The starting design is a nanobody, a single antibody domain, modelled against a DUF5615 domain-containing protein from Planctomycetota. Every structure and binding outcome described here comes from computation, and none has been measured.

Target sequence: MTQAAIQFHLDECIPERVAHGLRRLDRECTTTHEAELRGATDLDHVEYCRKHAKVLVTRDRDFLRIADQGHEHAGIIFWTEKHPPSQLVRDIDALCFQTTLAELRNAVIYV

Starting nanobody: EVQLAESGGGLVEPGGSLRLSCAASGRIDGIRFMGWGRQAPGKQRELVATIFSDGSTRYVDSVKGRFTISRDNAKNTVYLQMNSLKPEDTAVYYCNAFILESGRTFGLSWGQGTQVTVSS

In silico complex, binder last:
């Protein structure tokens, strides 16, 4: 049984070095610029992630509010900033090993 | 909140064995899975083993057949039995846990680590 690879979308507030760290670990991710979402609303970002089955990585609490309102999503990793970007990369990598897309659907994960 | 305390690390000769323990305390009812990661000097942390609430396990290929993860539910403790140890297993070993906070909100916690050194 082969599980689909988990893909990530990083909102514009996530440092570029997180994307670089994930790619060095062979974790697929997109940034807001690469997805052509500059100027898009927060809900547009959530819908993009849902449509493309990407886990949203963010530090913006507005995405938590959107999830609380019942909008479906493919998973949200909320970076609390208690730890540096290198730890965020390691937490994301751990989740790829320890979870699946199905388990992450509509989940909000504080890291 | 869940607190994780690792123990059982040490110095062992190649081919030897060690058993690591990770005791969980606090709000343990929400734990969905626990696992072990390791970080060798100069390298990135890698996951090695996971045990899920239903008792199923997952291992990275490099430790299959040598390492066994297990759980004692009465003690809220997860073990990593490491056999046939090699110098490349030298690392700080970290326990982690994935915890349900409420609804579909989760957290990921790590322990502080225990050193394993495999050297002749």
């Amino acid at each position: 049984m082969t599980q689909a690879a988990i893909q990530f979308h990083l909102d514009e507030c996530i440092p570029e070095r997180v994307a670089h760290g994930l790619r060095r670990l062979d974790r697929e991710c997109t940034t807001t610029h690469e997805a052509e979402l500059r100027g898009a609303t927060d809900l547009d970002h959530v819908e993009y992630c849902r449509k493309h089955a990407k886990v949203l990585v963010t530090r913006d609490r507005d995405f938590l509010r959107i999830a609380d309102q019942g909008h479906e999503h493919a998973g949200i990793i909320f970076w609390t900033e208690k730890h540096p970007p290198s730890q965020l990369v390691r937490d994301i990598d751990a989740l790829c090993f320890q979870t699946t897309l199905a388990e992450l659907r509509n989940a909000v994960i504080y890291v | 909140e869940v607190q994780l305390a690792e123990s059982g690390g040490g110095l062992v000769e190649p081919g030897g064995s060690l058993r690591l323990s990770c005791a969980a305390s606090g709000r343990i009812d929400g734990i969905r899975f626990m696992g072990w990661g390791r970080q060798a000097p100069g390298k990135q942390r890698e996951l090695v083993a996971t045990i899920f609430s239903d008792g199923s396990t997952r291992y990275v290929d490099s430790v299959k057949g040598r390492f066994t993860i297990s759980r004692d539910n009465a003690k809220n403790t997860v073990y990593l039995q490491m056999n046939s140890l090699k110098p490349e297993d030298t690392a700080v070993y970290y326990c982690n846990a994935f915890i349900l906070e409420s609804g579909r909100t989760f957290g990921l916690s790590w322990g502080q680590g225990t050193q394993v050194t495999v050297s002749s």

Residues are numbered sequentially along each chain, not by an antibody scheme. The binder's CDR3 loop lies along a target strand, where its Arg104 and Phe106 form backbone hydrogen bonds with the target's Val108 and Tyr110. Beside this, the binder's Phe33, Leu47, Thr50, Arg58 and Asn96 gather around the target's Phe97 and Gln98, at the end of a helix. Framework residue Trp110 of the binder meets the same helix at Asp91 and Ala94. Each variant carries one mutation in the binder and is compared with the current lead, which is initially the starting design.

Is the arginine 104 to asparagine variant expected to improve on the current lead?

Prediction: No, it is a step backward. The binder's Arg104, in CDR3, hydrogen bonds to the backbone of the target's Glu103 and Arg105 and rests against Asn106 and Ala107. Asparagine keeps the main-chain pairing with the target's Val108 and finds a hydrogen bond to the backbone of Asn106, but loses the other contacts. It is probably too short to reach the carbonyls that arginine uses.

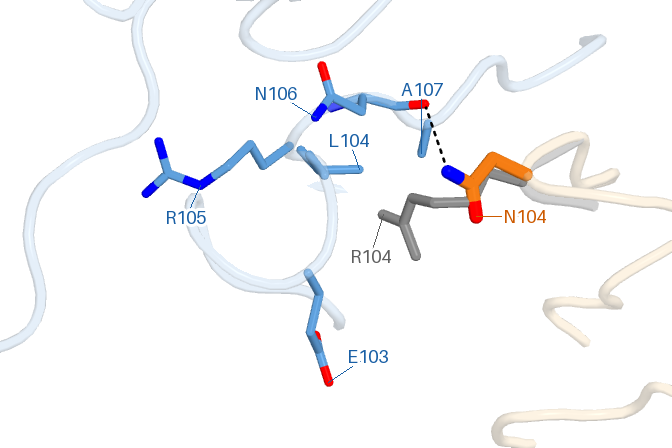
Arginine 104 to asparagine beside target residues Glu103 to Ala107, with the old side chain in gray, the new one in orange and the target's residues in blue. Here and below, any dashes link polar atoms that lie close in one sampled model; the discussion ignores those that don't recur across predictions.

Does arginine 104 to methionine weaken or strengthen the modelled association with the target?

Prediction: It weakens it. Methionine is long and flexible enough to preserve the packing on the target's Asn106 and Ala107, and the pairing with Val108 survives. Its side chain cannot donate hydrogen bonds, however, and those to the target's Glu103 and Arg105 disappear. This suggests that arginine's polar tip contributes something beyond bulk.

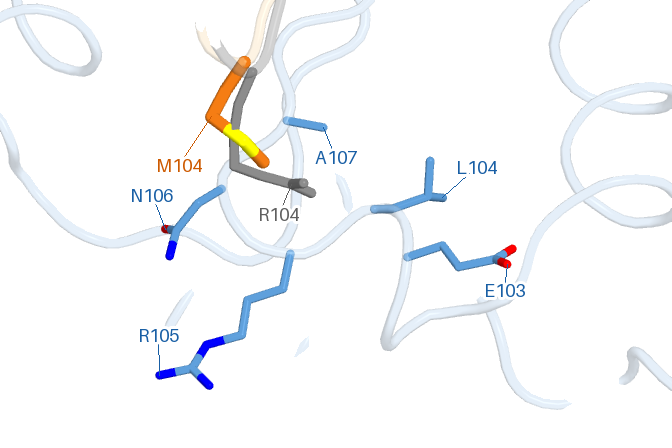
Arginine 104 to methionine, with target residues Glu103 to Ala107.

After asparagine 96 to glycine, is the design predicted to bind any better or worse than the current lead?

Prediction: It binds far worse. The binder's Asn96, at the base of CDR3, hydrogen bonds to the target's Gln98. With glycine, the complex cannot be placed reliably, so there are no new contacts to interpret. Losing a partner for the glutamine may be responsible, and glycine could also loosen the base of the loop.

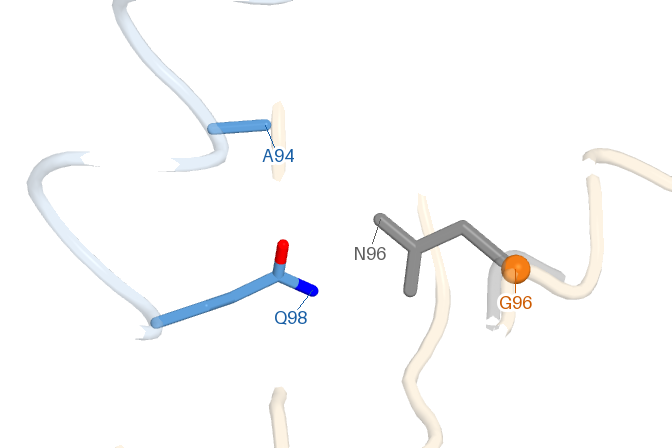
Asparagine 96 to glycine, with the target's Ala94 and Gln98.

Could you tell me whether arginine 104 to phenylalanine makes this a weaker or a stronger binder in the model?

Prediction: A weaker one. Only the main-chain pairing with the target's Val108 remains at this position. The ring neither replaces arginine's hydrogen bonds nor settles against the target's Asn106 and Ala107. A rigid, nonpolar group seems a poor match for this polar stretch of backbone.

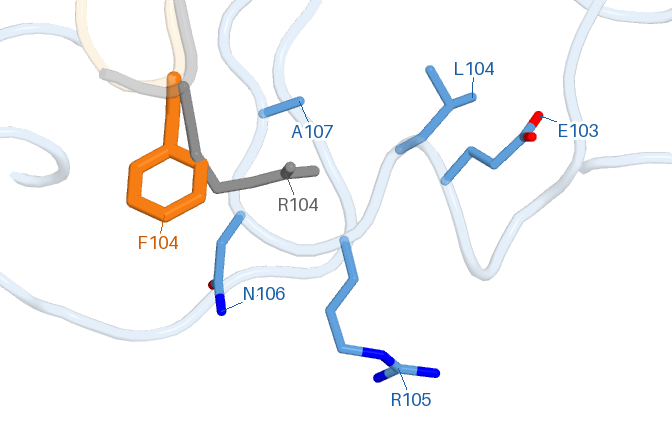
Arginine 104 to phenylalanine, with target residues Glu103 to Ala107.

Is leucine 108 to asparagine likely to matter for binding, one way or the other?

Prediction: Yes, binding is expected to worsen greatly. The binder's Leu108, in CDR3, lies against Asp91 on the target helix. The asparagine variant gives up that contact, although its backbone now hydrogen bonds with the target's Tyr110. Farther away, the binder's Phe33 stops packing on the target's Thr99, and its Arg58 stops packing on Phe97. Leucine may act as a nonpolar wedge that seats the whole interface, a role that a backbone bond does not fill.

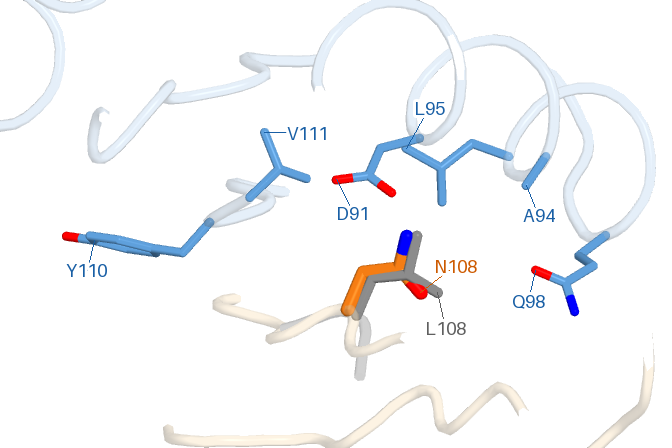
Leucine 108 to asparagine, with the target's Asp91, Ala94, Leu95, Gln98, Tyr110 and Val111.

How would arginine 58 to tyrosine change the computed interaction with the target?

Prediction: It would weaken it. The binder's Arg58, in CDR2, lies against the target's Phe97 and hydrogen bonds to its backbone. Tyrosine might in principle stack on that ring, but it makes no consistent contact with the target. The binder's Leu47 also loses its packing on the target's Ala94. A new salt bridge between the binder's Arg32 and the target's Glu103 apparently does not cover these losses.

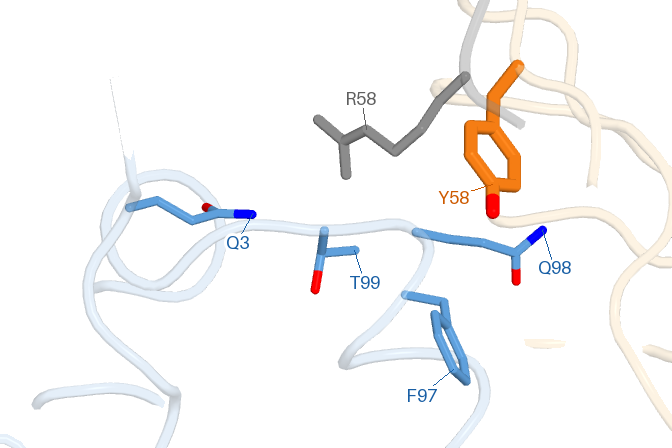
Arginine 58 to tyrosine, with the target's Gln3, Phe97, Gln98 and Thr99.

Is the phenylalanine 106 to glycine variant expected to improve on the current lead?

Prediction: No, it falls behind. The binder's Phe106, in CDR3, does two jobs: its backbone pairs with the target's Val108 and Tyr110, and its ring covers Ala107 and Ile109. Glycine keeps the pairing but leaves no side chain to pack. The binder's Leu100 picks up a contact with the target's Ala107, which seems an inadequate substitute for the ring.

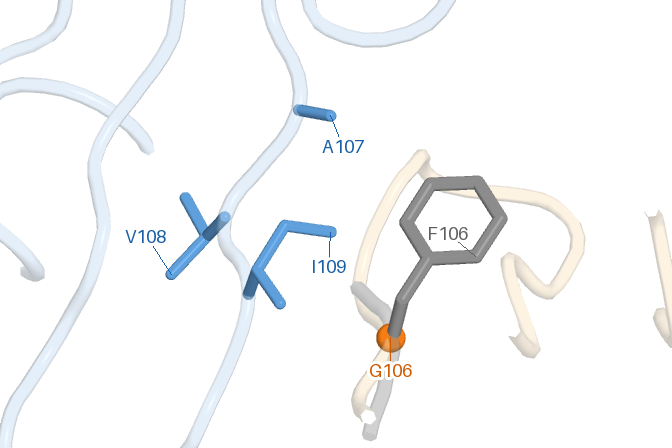
Phenylalanine 106 to glycine, with the target's Ala107, Val108 and Ile109.

Does glycine 107 to proline weaken or strengthen the modelled association?

Prediction: It weakens it greatly. The binder's Gly107 only grazes the target's Tyr110, yet the proline variant yields no trustworthy binding arrangement. The position directly follows Phe106 in the part of CDR3 that pairs with the target strand. Proline restricts backbone angles and lacks an amide hydrogen, so it plausibly distorts that segment.

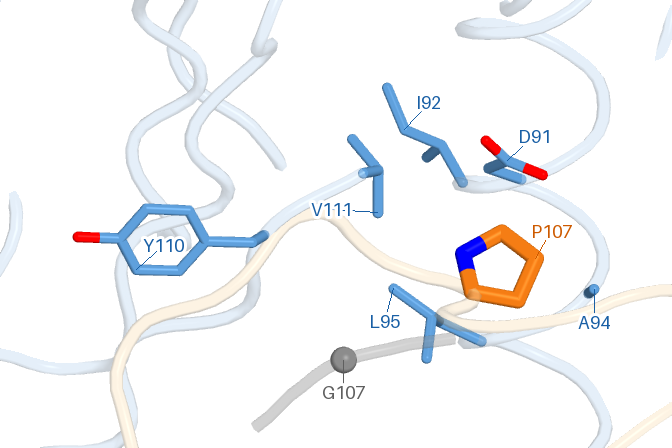
Glycine 107 to proline, laid onto the earlier design's pose, with the target's Asp91, Ile92, Ala94, Leu95, Tyr110 and Val111.

After arginine 58 to methionine, is the design predicted to bind any better or worse than the current lead?

Prediction: It binds worse. Methionine merely brushes the target's Phe97 and loses arginine's hydrogen bond to that residue's backbone. Together with the tyrosine variant, this suggests that the site favors a long, flexible side chain ending in a hydrogen bond donor.

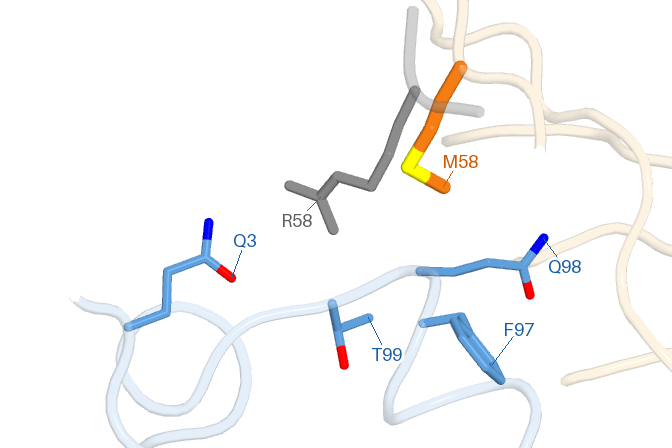
Arginine 58 to methionine, with the target's Gln3, Phe97, Gln98 and Thr99.

Could you tell me whether phenylalanine 98 to lysine makes this a weaker or a stronger binder in the model?

Prediction: A much weaker one. The binder's Phe98, in CDR3, sits on a hydrophobic patch formed by the target's Leu95 and Ile109. Lysine makes only glancing contact with the target's Thr99 and Ile109, and probably pays a cost for bringing a charge to a greasy surface.

The surroundings shift too. The binder's Trp110 comes off the target's Ala94, while its Gln44 and Thr105 gain packing on the target's Arg90 and Val108, respectively. The binder's Arg45 is no longer close to the like charge of the target's Arg90, but this does not rescue the variant.

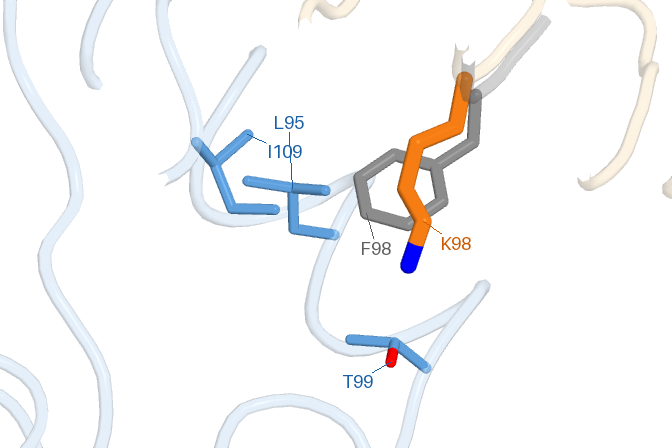
Phenylalanine 98 to lysine, with the target's Leu95, Thr99 and Ile109.

Is arginine 104 to serine likely to matter for binding, one way or the other?

Prediction: Yes, binding is expected to worsen sharply. Serine retains the main-chain pairing with the target's Val108, but appears too small for either arginine's packing or its hydrogen bonds to the target's Glu103 and Arg105. Phenylalanine keeps that same pairing alone, so the contacts do not explain why serine fares worse.

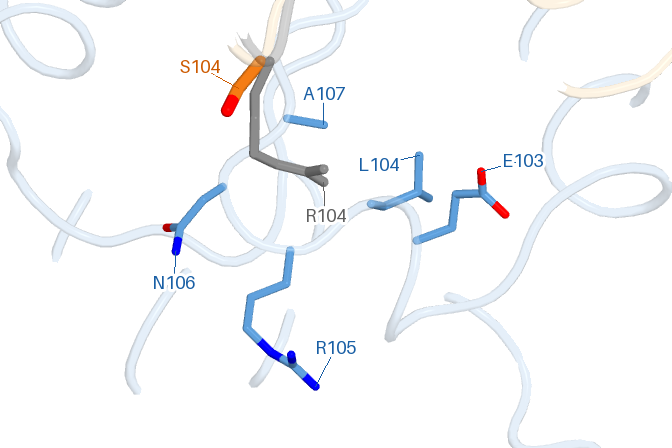
Arginine 104 to serine, with target residues Glu103 to Ala107.

How would glycine 107 to glutamate change the computed interaction with the target?

Prediction: It would strengthen it, and this variant becomes the current lead. Like glycine, the binder's Glu107 only skims the target's Tyr110, so the contacts do not account for the gain. One possibility is that a residue less flexible than glycine steadies the CDR3 strand without imposing proline's constraints.

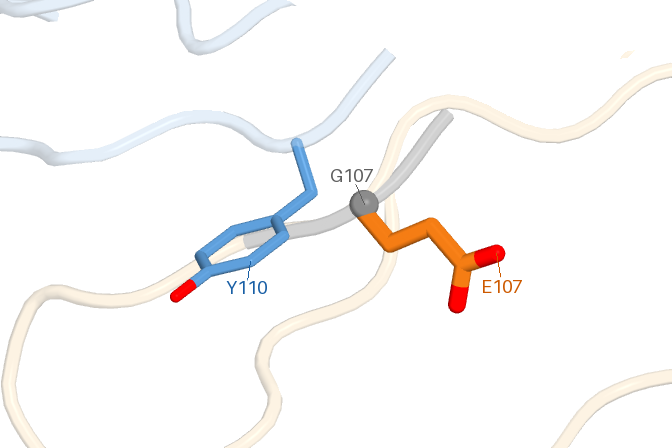
Glycine 107 to glutamate, with the target's Tyr110.

With Glu107 now in the binder, is the arginine 104 to asparagine variant expected to improve on the current lead?

Prediction: No, it is on par, and arginine stays. Asparagine again trades the hydrogen bonds to the target's Glu103 and Arg105 for one to the backbone of Asn106, while keeping the pairing with Val108. This time it also packs on the target's Ala107, and the arginine it replaces no longer packs on Asn106. The smaller difference in packing may explain why a mutation that was unfavorable earlier is now tolerated.

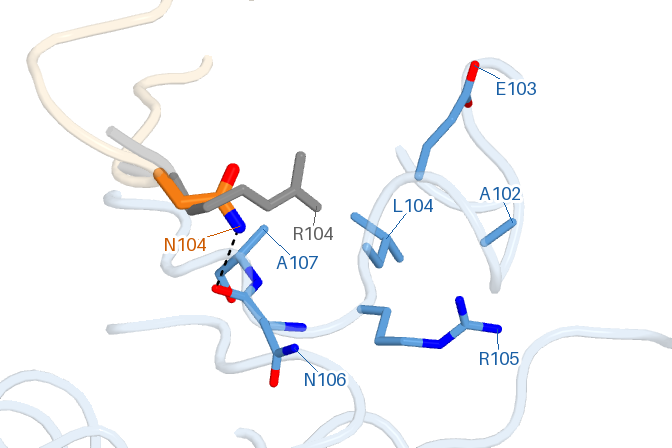
Arginine 104 to asparagine in the Glu107 design, with target residues Ala102 to Ala107.

Does phenylalanine 52 to tyrosine weaken or strengthen the modelled association?

Prediction: It strengthens it, and this variant takes over as the current lead, keeping Glu107. The binder's Phe52, in CDR2, has only marginal contact with the target's Gln98. Tyrosine packs against that residue and hydrogen bonds to its backbone. Carbonyls at the end of a helix often lack partners within the helix, so the added hydroxyl probably supplies one and draws the ring closer.

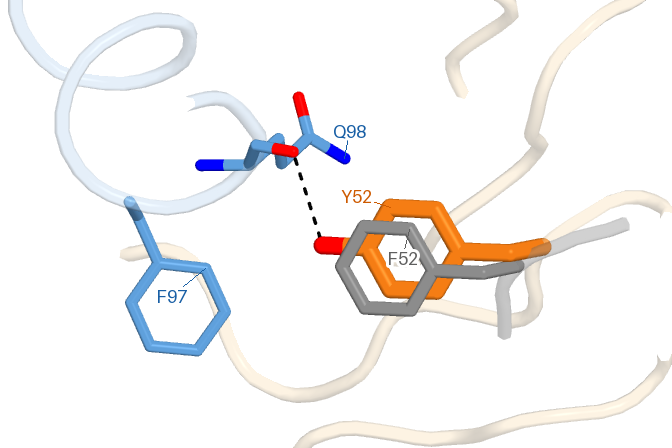
Phenylalanine 52 to tyrosine, with the target's Phe97 and Gln98.

After tyrosine 52 to alanine, is the design predicted to bind any better or worse than the current lead?

Prediction: It binds far worse. Alanine has no lasting contact with the target, so both the hydrogen bond and the packing on the target's Gln98 are lost. The binder's Thr50 shifts its packing from the target's Gln98 to Phe97, and the binder's Phe98 gains contact with the target's Thr99. The ring therefore seems to help organize the pocket around the glutamine as well as carry the hydroxyl.

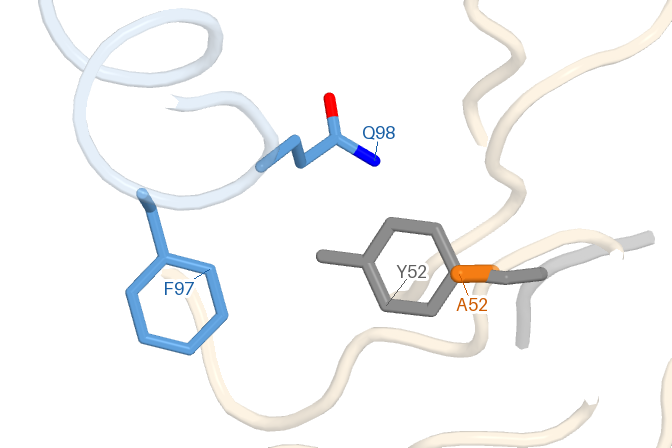
Tyrosine 52 to alanine, with the target's Phe97 and Gln98.

Could you tell me whether phenylalanine 106 to tyrosine makes this a weaker or a stronger binder in the model?

Prediction: Neither, it is about equivalent, and phenylalanine stays. Tyrosine covers the target's Ala107 and Ile109 as before and preserves the backbone pairing with Val108 and Tyr110. In contrast to binder position 52, the hydroxyl makes no new bond to the target, which may be why it adds nothing.

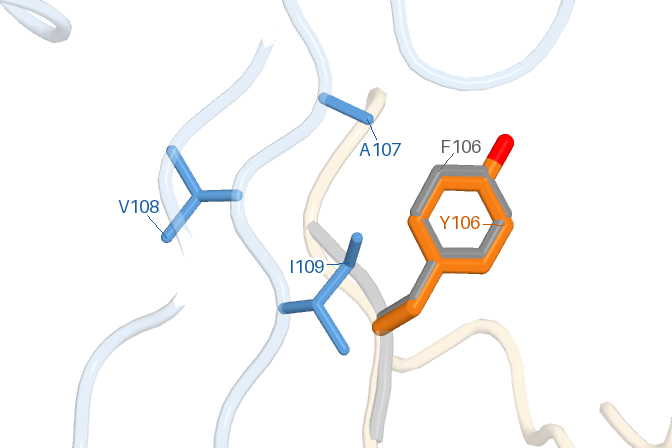
Phenylalanine 106 to tyrosine, with the target's Ala107, Val108 and Ile109.

The best design overall carries glycine 107 to glutamate and phenylalanine 52 to tyrosine. It is predicted to bind far better than the starting design, and its interface is modelled with confidence.

Final nanobody: EVQLAESGGGLVEPGGSLRLSCAASGRIDGIRFMGWGRQAPGKQRELVATIYSDGSTRYVDSVKGRFTISRDNAKNTVYLQMNSLKPEDTAVYYCNAFILESGRTFELSWGQGTQVTVSS

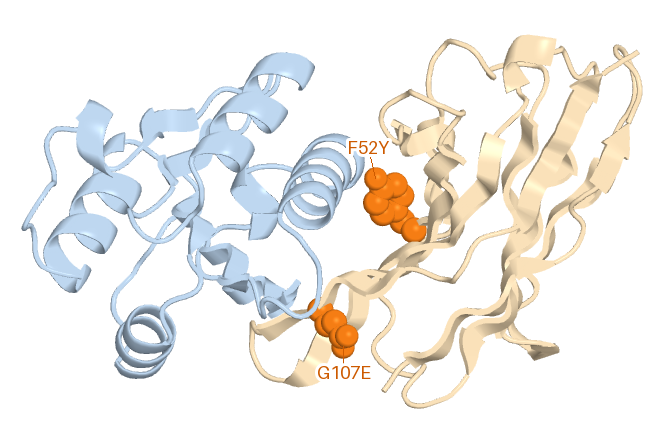
The whole final complex, with the target in pale blue, the binder in pale orange and the side chains that differ from the start as orange spheres.

Against this target, the predictions favor a binder that pairs with the strand at Val108 and Tyr110 and covers the nonpolar surface beside it. That calls for phenylalanine at binder position 98, over the target's Leu95 and Ile109, and either phenylalanine or tyrosine at position 106. Leucine suits binder position 108, where in the final design it packs on the target's Asp91 and Leu95 and pairs with the backbone of Tyr110. Glutamate is preferred to glycine at binder position 107, for reasons that remain uncertain.

The predictions also favor surrounding the target's Gln98 with hydrogen bond partners, namely the binder's Thr50, Tyr52 and Asn96, although Thr50 is untested. On the flanks, arginine at binder positions 58 and 104 combines packing with the reach to bond to the target's backbone, though asparagine can match it at 104 once Glu107 is present.

The binder changes to avoid, on these predictions, are proline at 107, lysine at 98, asparagine at 108, and stripping back the side chains at 52, 96, 104 or 106. Bulk alone is also disfavored in place of either flanking arginine, as methionine and an aromatic residue each fall short at both positions.